Researcher: The target is fungal prefoldin subunit 6, part of a chaperone complex, and the design is a 69-residue minibinder.

Target sequence: MSAPSVDLQAASAEYQKLQLELANTIEGRQRLEAQLSENEAVKKEFEQLTQENTVYKLLGPVLVKQDQADAKANVNKRLEFIQSEIKRLEGQLKELQSKQEKKKQEVGF

Starting design: PSVVSVAGRDARLYLPYGDHQIEIEIRDGTVVVYTRDDDRGPIDVKVLRANNDDDDDLFWVIVGPRSDQ

A model of the two together, with the target as the first chain:
């Protein structure tokens, strides 16, 4: 709360700020979930590689040849990072939802 | 040809593979792959998107022999 006495206008503004933070966090989780799906598809394809395959990264107009073991390690590290970030955002969502419920009761929504 | 949507500039790339040349065209956010051989040519190319929030241009390209060779 922003002041010793409750200011209804200030409390309502803080509630709206929490709603924006919640929406942004949900949107961020959705983007990470899409990235997870894309990288899981890459991992599945990498599991089918043989010594006859060559792997490249395409970065804009540049192809960079990749060692297969390094490419697999890269995708696994990326998957671990994405999964960790999703878990962090899910925890943040729980905290924001709890704050929103408390603030809702204070302003009577 | 394989088509994958790409964010970024238009480009045309040439990649040697044995005695063959793979042409990759990036146009209007799509990636189109051509080989110089016919439908049953000796090579297969897969393009997989793996962008993240920092870089919308990351793709993996896998080149190898066709499975029925």
């Amino acid at each position: 709360m922003s002041a010793p006495s409750v200011d209804l206008q200030a409390a309502s503004a803080e509630y709206q700020k929490l709603q924006l933070e919640l929406a942004n966090t949900i949107e961020g989780r959705q983007r990470l979930e899409a990235q997870l799906s894309e990288n899981e598809a890459v991992k599945k394809e990498f599991e089918q590689l043989t010594q006859e395959n060559t792997v490249y990264k395409l970065l804009g107009p540049v192809l960079v040849k990749q060692d297969q073991a390094d490419a697999k390690a890269n995708v696994n590290k990326r998957l671990e990072f994405i999964q960790s970030e999703i878990k962090r955002l899910e925890g943040q969502l729980k905290e924001l939802q709890s704050k929103q419920e408390k603030k809702k009761q204070e302003v009577g929504f | 040809p394989s088509v994958v949507s790409v964010a970024g500039r238009d480009a045309r790339l040439y990649l040697p593979y044995g005695d063959h040349q793979i042409e990759i065209e990036i146009r209007d956010g799509t990636v189109v792959v051509y080989t110089r051989d016919d439908d049953r040519g000796p090579i297969d190319v897969k393009v997989l998107r793996a962008n993240n929030d920092d870089d919308d241009d990351l793709f993996w390209v896998i080149v190898g022999p066709r499975s029925d060779q």

Where do they meet?

Modeller: Along the target's strands and neighbouring helices. The binder's last strand pairs through its backbone with target T54, Y56 and L58. Binder W60 nestles among target side chains including V42, F46, V55 and V75, while binder K46 forms a salt bridge with target E45. These structures and binding outcomes are all computed, not measured.

Researcher: Each step mutates the working design, the best binder so far. Does L15M/D55N/F59Y weaken or strengthen binding?

Modeller: Neither; predicted binding is steady, so nothing is kept. Binder M15 covers target Y56 and L63 as leucine did, and Y59 preserves the backbone hydrogen bond to target L58. Binder loop position 55 has no lasting contact either way.

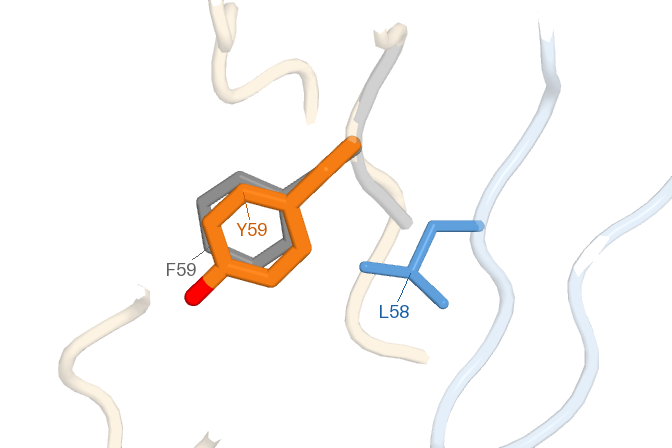
Binder F59Y beside target L58, with the old side chain gray, the new one orange and target residues blue. Dashes in these pictures mark polar contacts in a single prediction; the text follows the consensus of the predictions, so the two can differ.

Researcher: Should I expect S2A to boost binding?

Modeller: No, expect no change. Neither serine nor alanine at this loop position engages the target, and the serine stays.

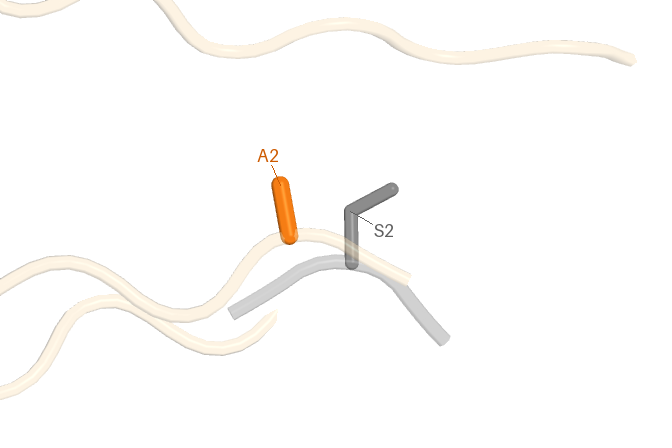
Binder S2A, with no target residue close enough to draw.

Researcher: Categorise I62Y: affinity-enhancing, affinity-reducing or affinity-neutral.

Modeller: Affinity-reducing in the prediction, by a large margin, so it is dropped. Binder I62, on the pairing strand, fits against target F46, L49 and N53. With tyrosine, no reliable complex emerges, suggesting that this space cannot take a long aromatic ring.

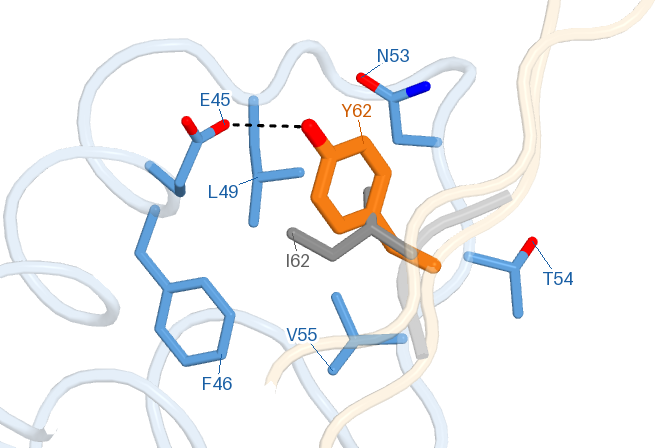
Binder I62Y among target E45, F46, L49, N53, T54 and V55.

Researcher: Does R49K/I62V weaken or strengthen binding?

Modeller: Neither, as modelled, and the pair is set aside. Binder K49 rests against target E38, which arginine only grazed. The smaller V62 keeps target N53 but loses F46 and L49, a trimming that seems tolerable in this combination.

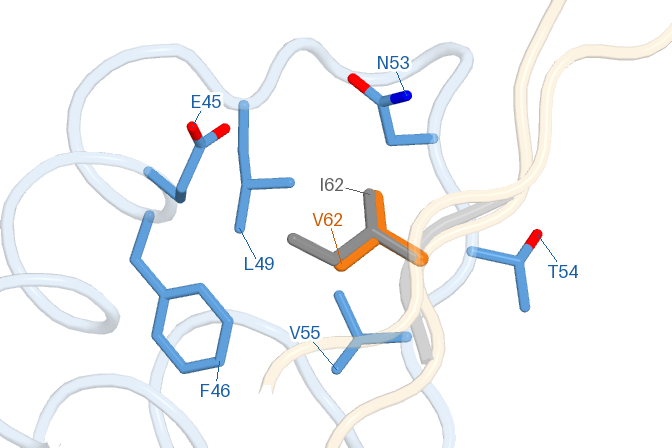
Binder I62V among target E45, F46, L49, N53, T54 and V55.

Researcher: Should I expect L13I/K46L/G64P to boost binding?

Modeller: No, expect a decline; none is kept. Binder position 13 trades target P61 for L58 and L63, and position 64 stays peripheral. Binder L46 still touches target E45 but has no charge to pair with it. The lost salt bridge is a plausible cause, though not an isolated one.

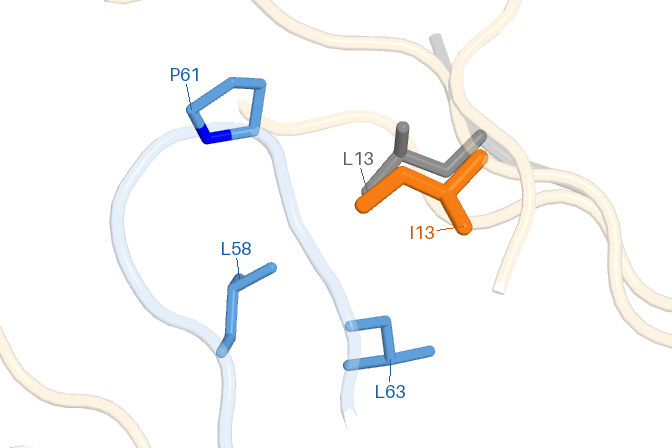
Binder L13I near target L58, P61 and L63.

Researcher: How would you categorise L48N/V61Y/V63N?

Modeller: Strongly affinity-reducing in the model, and discarded. Binder L48 lay against target V42 and E45, while V61 and V63 paired with the target strand and covered its L63 and Y56. The mutant has no dependable placement. Polar or bulky groups may disrupt these greasy contacts, but the blame cannot be divided.

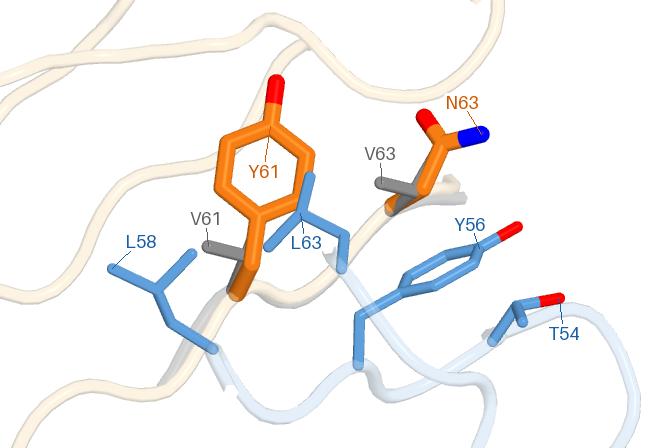
Binder V61Y/V63N near target T54, Y56, L58 and L63.

Researcher: Is R49K/L58W weakening or strengthening?

Modeller: Neither; computed binding holds level, and the working design stands. Binder K49 only brushes target E38 and V42. Binder W58 lies on target K57 and L59 as leucine did, so there appears to be room for a ring, although neighbouring W60 loses its contact with that lysine.

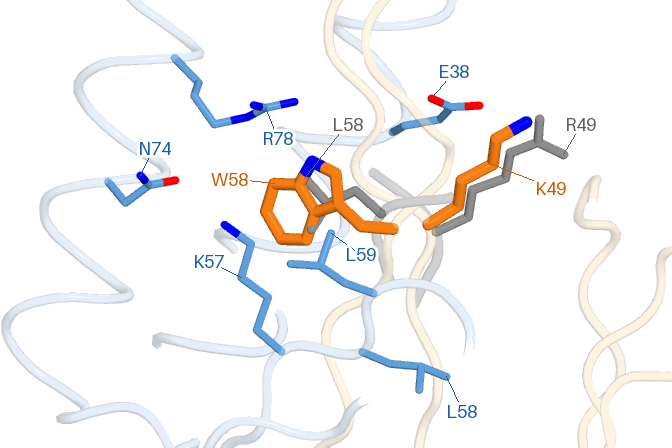
Binder L58W/R49K near target E38, K57, L58, L59, N74 and R78.

Researcher: Should I expect a boost from I24L/D53K/L58F?

Modeller: No, expect about the same, so these are left behind. Binder L24 settles against target L63, F58 adds target R78 to its neighbours, and K53 skims target R31 and Q35. Extra contact alone evidently need not improve a design.

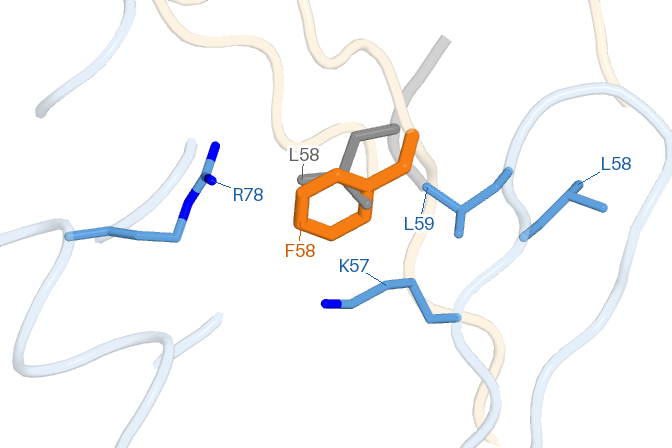
Binder L58F near target K57, L58, L59 and R78.

Researcher: Which category fits L48Q/L58F/I62A?

Modeller: Affinity-reducing, with a large predicted loss and no trustworthy bound structure; it is dropped. Binder F58 was tolerated in the previous step, so suspicion falls on Q48, which brings a polar group to target V42, and A62, probably too short for target F46 and L49.

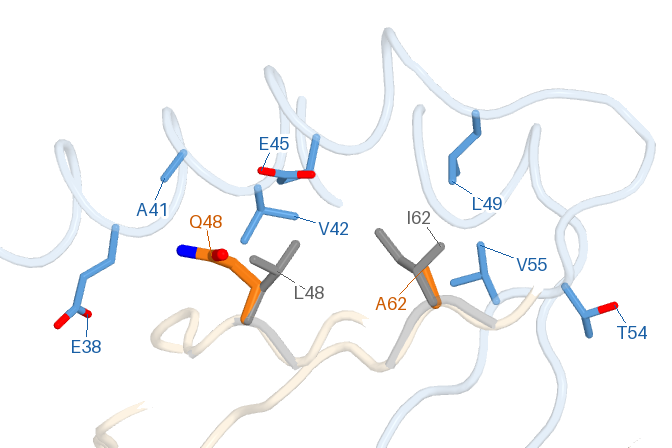
Binder I62A/L48Q near target E38, A41, V42, E45, L49, T54 and V55.

Researcher: Does V6I weaken or strengthen binding?

Modeller: Neither, by prediction. This position on the binder's first strand makes no consistent target contact in either version, and valine stays.

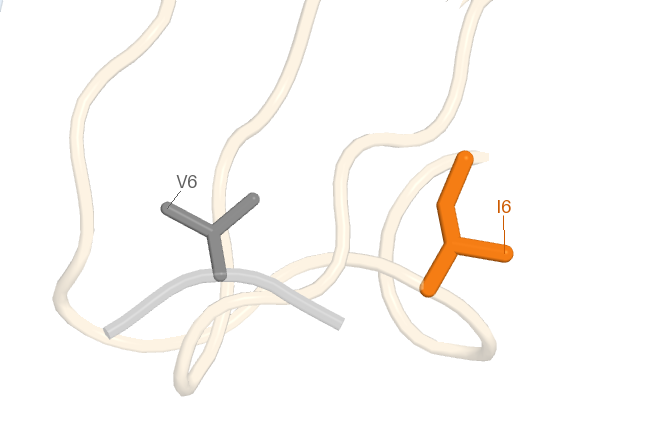
Binder V6I, with the old binder laid onto the new pose and no target residue close enough to draw.

Researcher: Should I expect K46L/V63L to help?

Modeller: No, expect weaker binding, so neither is adopted. Binder L63 keeps its contacts with target T54 and Y56 and adds a hydrogen bond to N53. Binder K46's salt bridge to target E45 disappears again, and a new one from binder R66 apparently does not compensate.

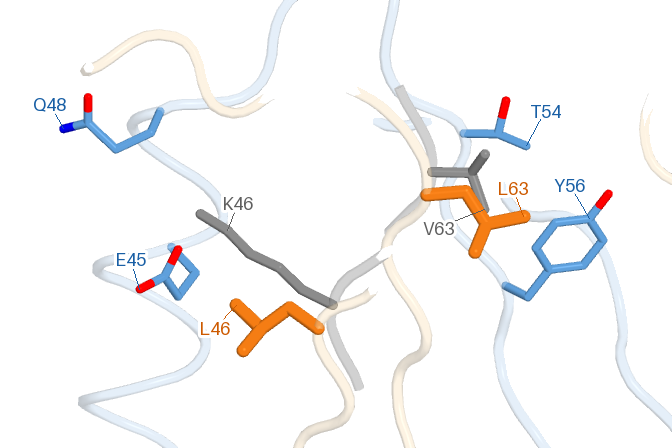
Binder V63L/K46L near target E45, Q48, T54 and Y56.

Researcher: Categorise I24T/K46D/D57E.

Modeller: Affinity-reducing as computed, and not retained. Binder D46 loses target E45, plausibly through repulsion between like charges. Binder T24 no longer reaches target L63, and E57 stays marginal. The whole binder shifts, gaining hydrogen bonds near its tail but pulling its L15 off target Y56 and L63.

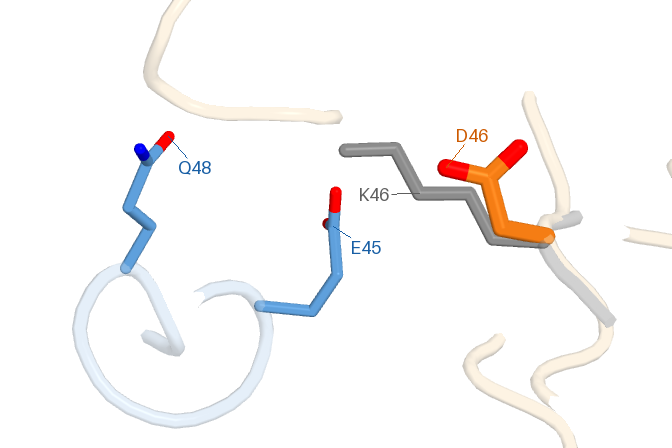
Binder K46D near target E45 and Q48.

Researcher: Does L13F/F59Y/V61I weaken or strengthen binding?

Modeller: Strengthens, in the prediction, and this becomes the working design. Binder F13 moves from target P61 to L63, I61 switches from target L63 to L58, and Y59 keeps phenylalanine's contacts. Backbone hydrogen bonds appear from binder D57 to target G60 and binder V63 to target N53. Larger hydrophobic side chains may cover the target's leucines better, but no mutation can take sole credit.

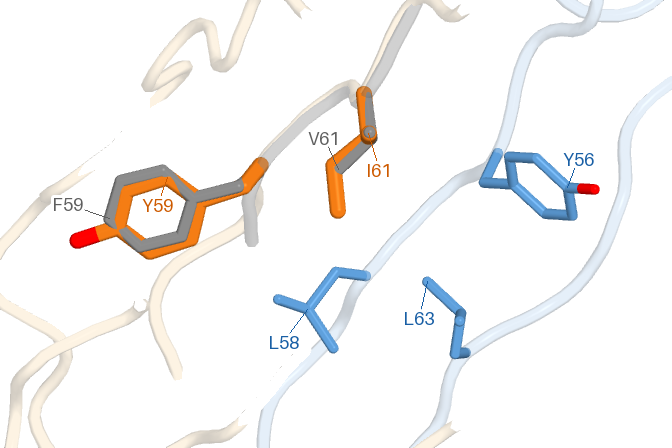
Binder V61I/F59Y near target Y56, L58 and L63.

Researcher: Should I expect G41N/V63I to boost binding?

Modeller: Yes, a boost is predicted, and both carry forward. Binder N41 is in a loop without steady target contact, and I63 keeps valine's partners, target N53, T54 and Y56. Isoleucine suits strands and might cover the tyrosine more fully, but the contacts don't explain the gain.

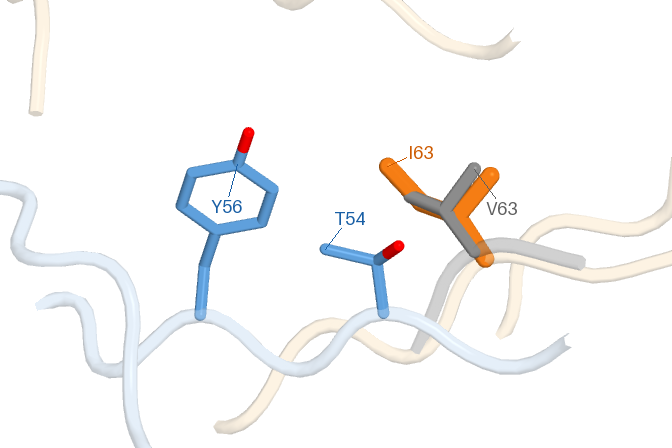
Binder V63I near target T54 and Y56.

Researcher: How would you categorise P16A?

Modeller: Affinity-enhancing in the model, so it joins the working design. Binder P16 only grazed target Y56, and alanine has no lasting contact. Proline lacks a backbone NH and fits strands poorly, so replacing it may steady the binder's second strand, though that is an inference.

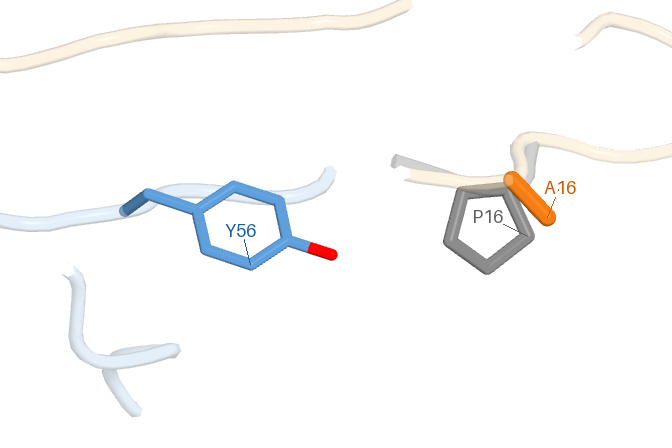
Binder P16A near target Y56.

Researcher: Does N51Q/N52K weaken or strengthen binding?

Modeller: Neither; the prediction is level, and the pair is not kept. Binder Q51 gains a hydrogen bond to target R78, and K52 just brushes target Q35. Meanwhile binder D53 loses its bonds to target R31 and Q35, so the changes in this loop may cancel.

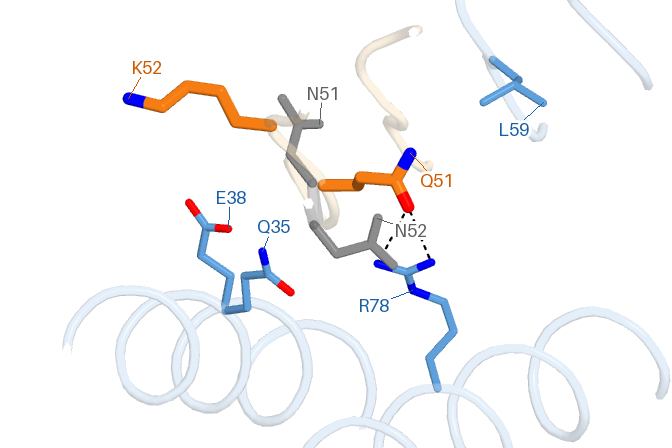
Binder N51Q/N52K near target Q35, E38, L59 and R78.

Researcher: Should I expect F13I/I24Q/V31I to improve binding?

Modeller: No, expect a steep decline; the working design stands. Binder F13 covered target L58 and L63, whereas isoleucine hardly reaches L63. Binder positions 26 and 31 also lose target L58. Binder Q24 makes no target contact, but a polar residue there could unsettle the sheet.

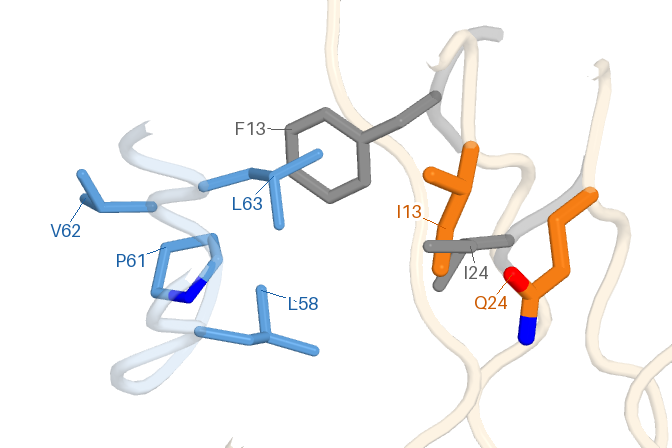
Binder F13I/I24Q near target L58, P61, V62 and L63.

Researcher: Categorise P1D/L15I/I24A.

Modeller: Sharply affinity-reducing, as predicted, and rejected. Binder I15 keeps target Y56 but loses L63, despite new contacts from binder A16 and Y17. Positions 1 and 24 have no steady target contact before or after, though alanine at 24 might leave a gap within the binder.

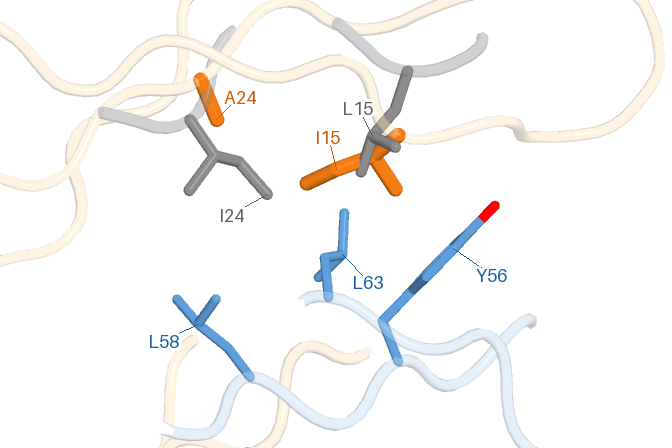
Binder L15I/I24A near target Y56, L58 and L63.

Researcher: Which design is best overall?

Modeller: The one carrying L13F/P16A/G41N/F59Y/V61I/V63I, with a confidently modelled interface and far better predicted binding than the start.

Final design: PSVVSVAGRDARFYLAYGDHQIEIEIRDGTVVVYTRDDDRNPIDVKVLRANNDDDDDLYWIIIGPRSDQ

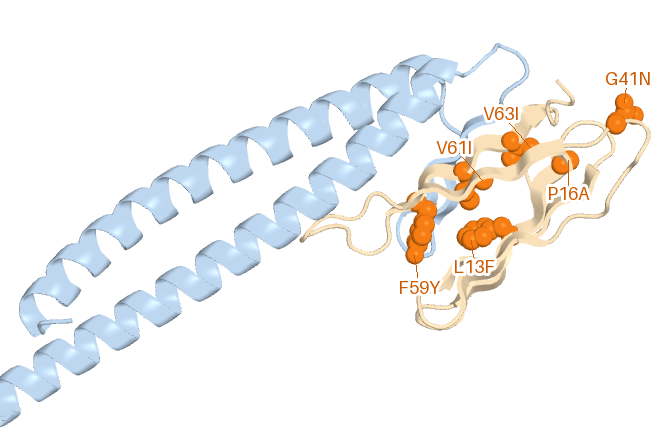
The whole final complex, target pale blue and binder pale orange, with side chains that differ from the start as orange spheres.

Researcher: What does this target want from a binder?

Modeller: The predictions favor a binder strand, Y59 to I63, paired with the target's backbone, with isoleucines at 61 and 63. Binder W60, never varied, and a medium aliphatic residue at 62 face the hydrophobic surface around target F46, with binder L48 against target V42. On the sheet's contact with target Y56, L58 and L63, they favor binder F13 and L15, with alanine rather than proline at 16.

Around the edge, they favor complementary charges: binder K46 with target E45, and, in the final model, binder R49 with target E38, binder D53 with target R31, and binder D55 with target R78.

The clearest thing to avoid is tyrosine at binder 62. Evidence from combined mutations also argues against losing the lysine at 46, polar residues at 48 or 63, tyrosine at 61, alanine at 62, isoleucine at 13 or 15, and small or polar residues at 24.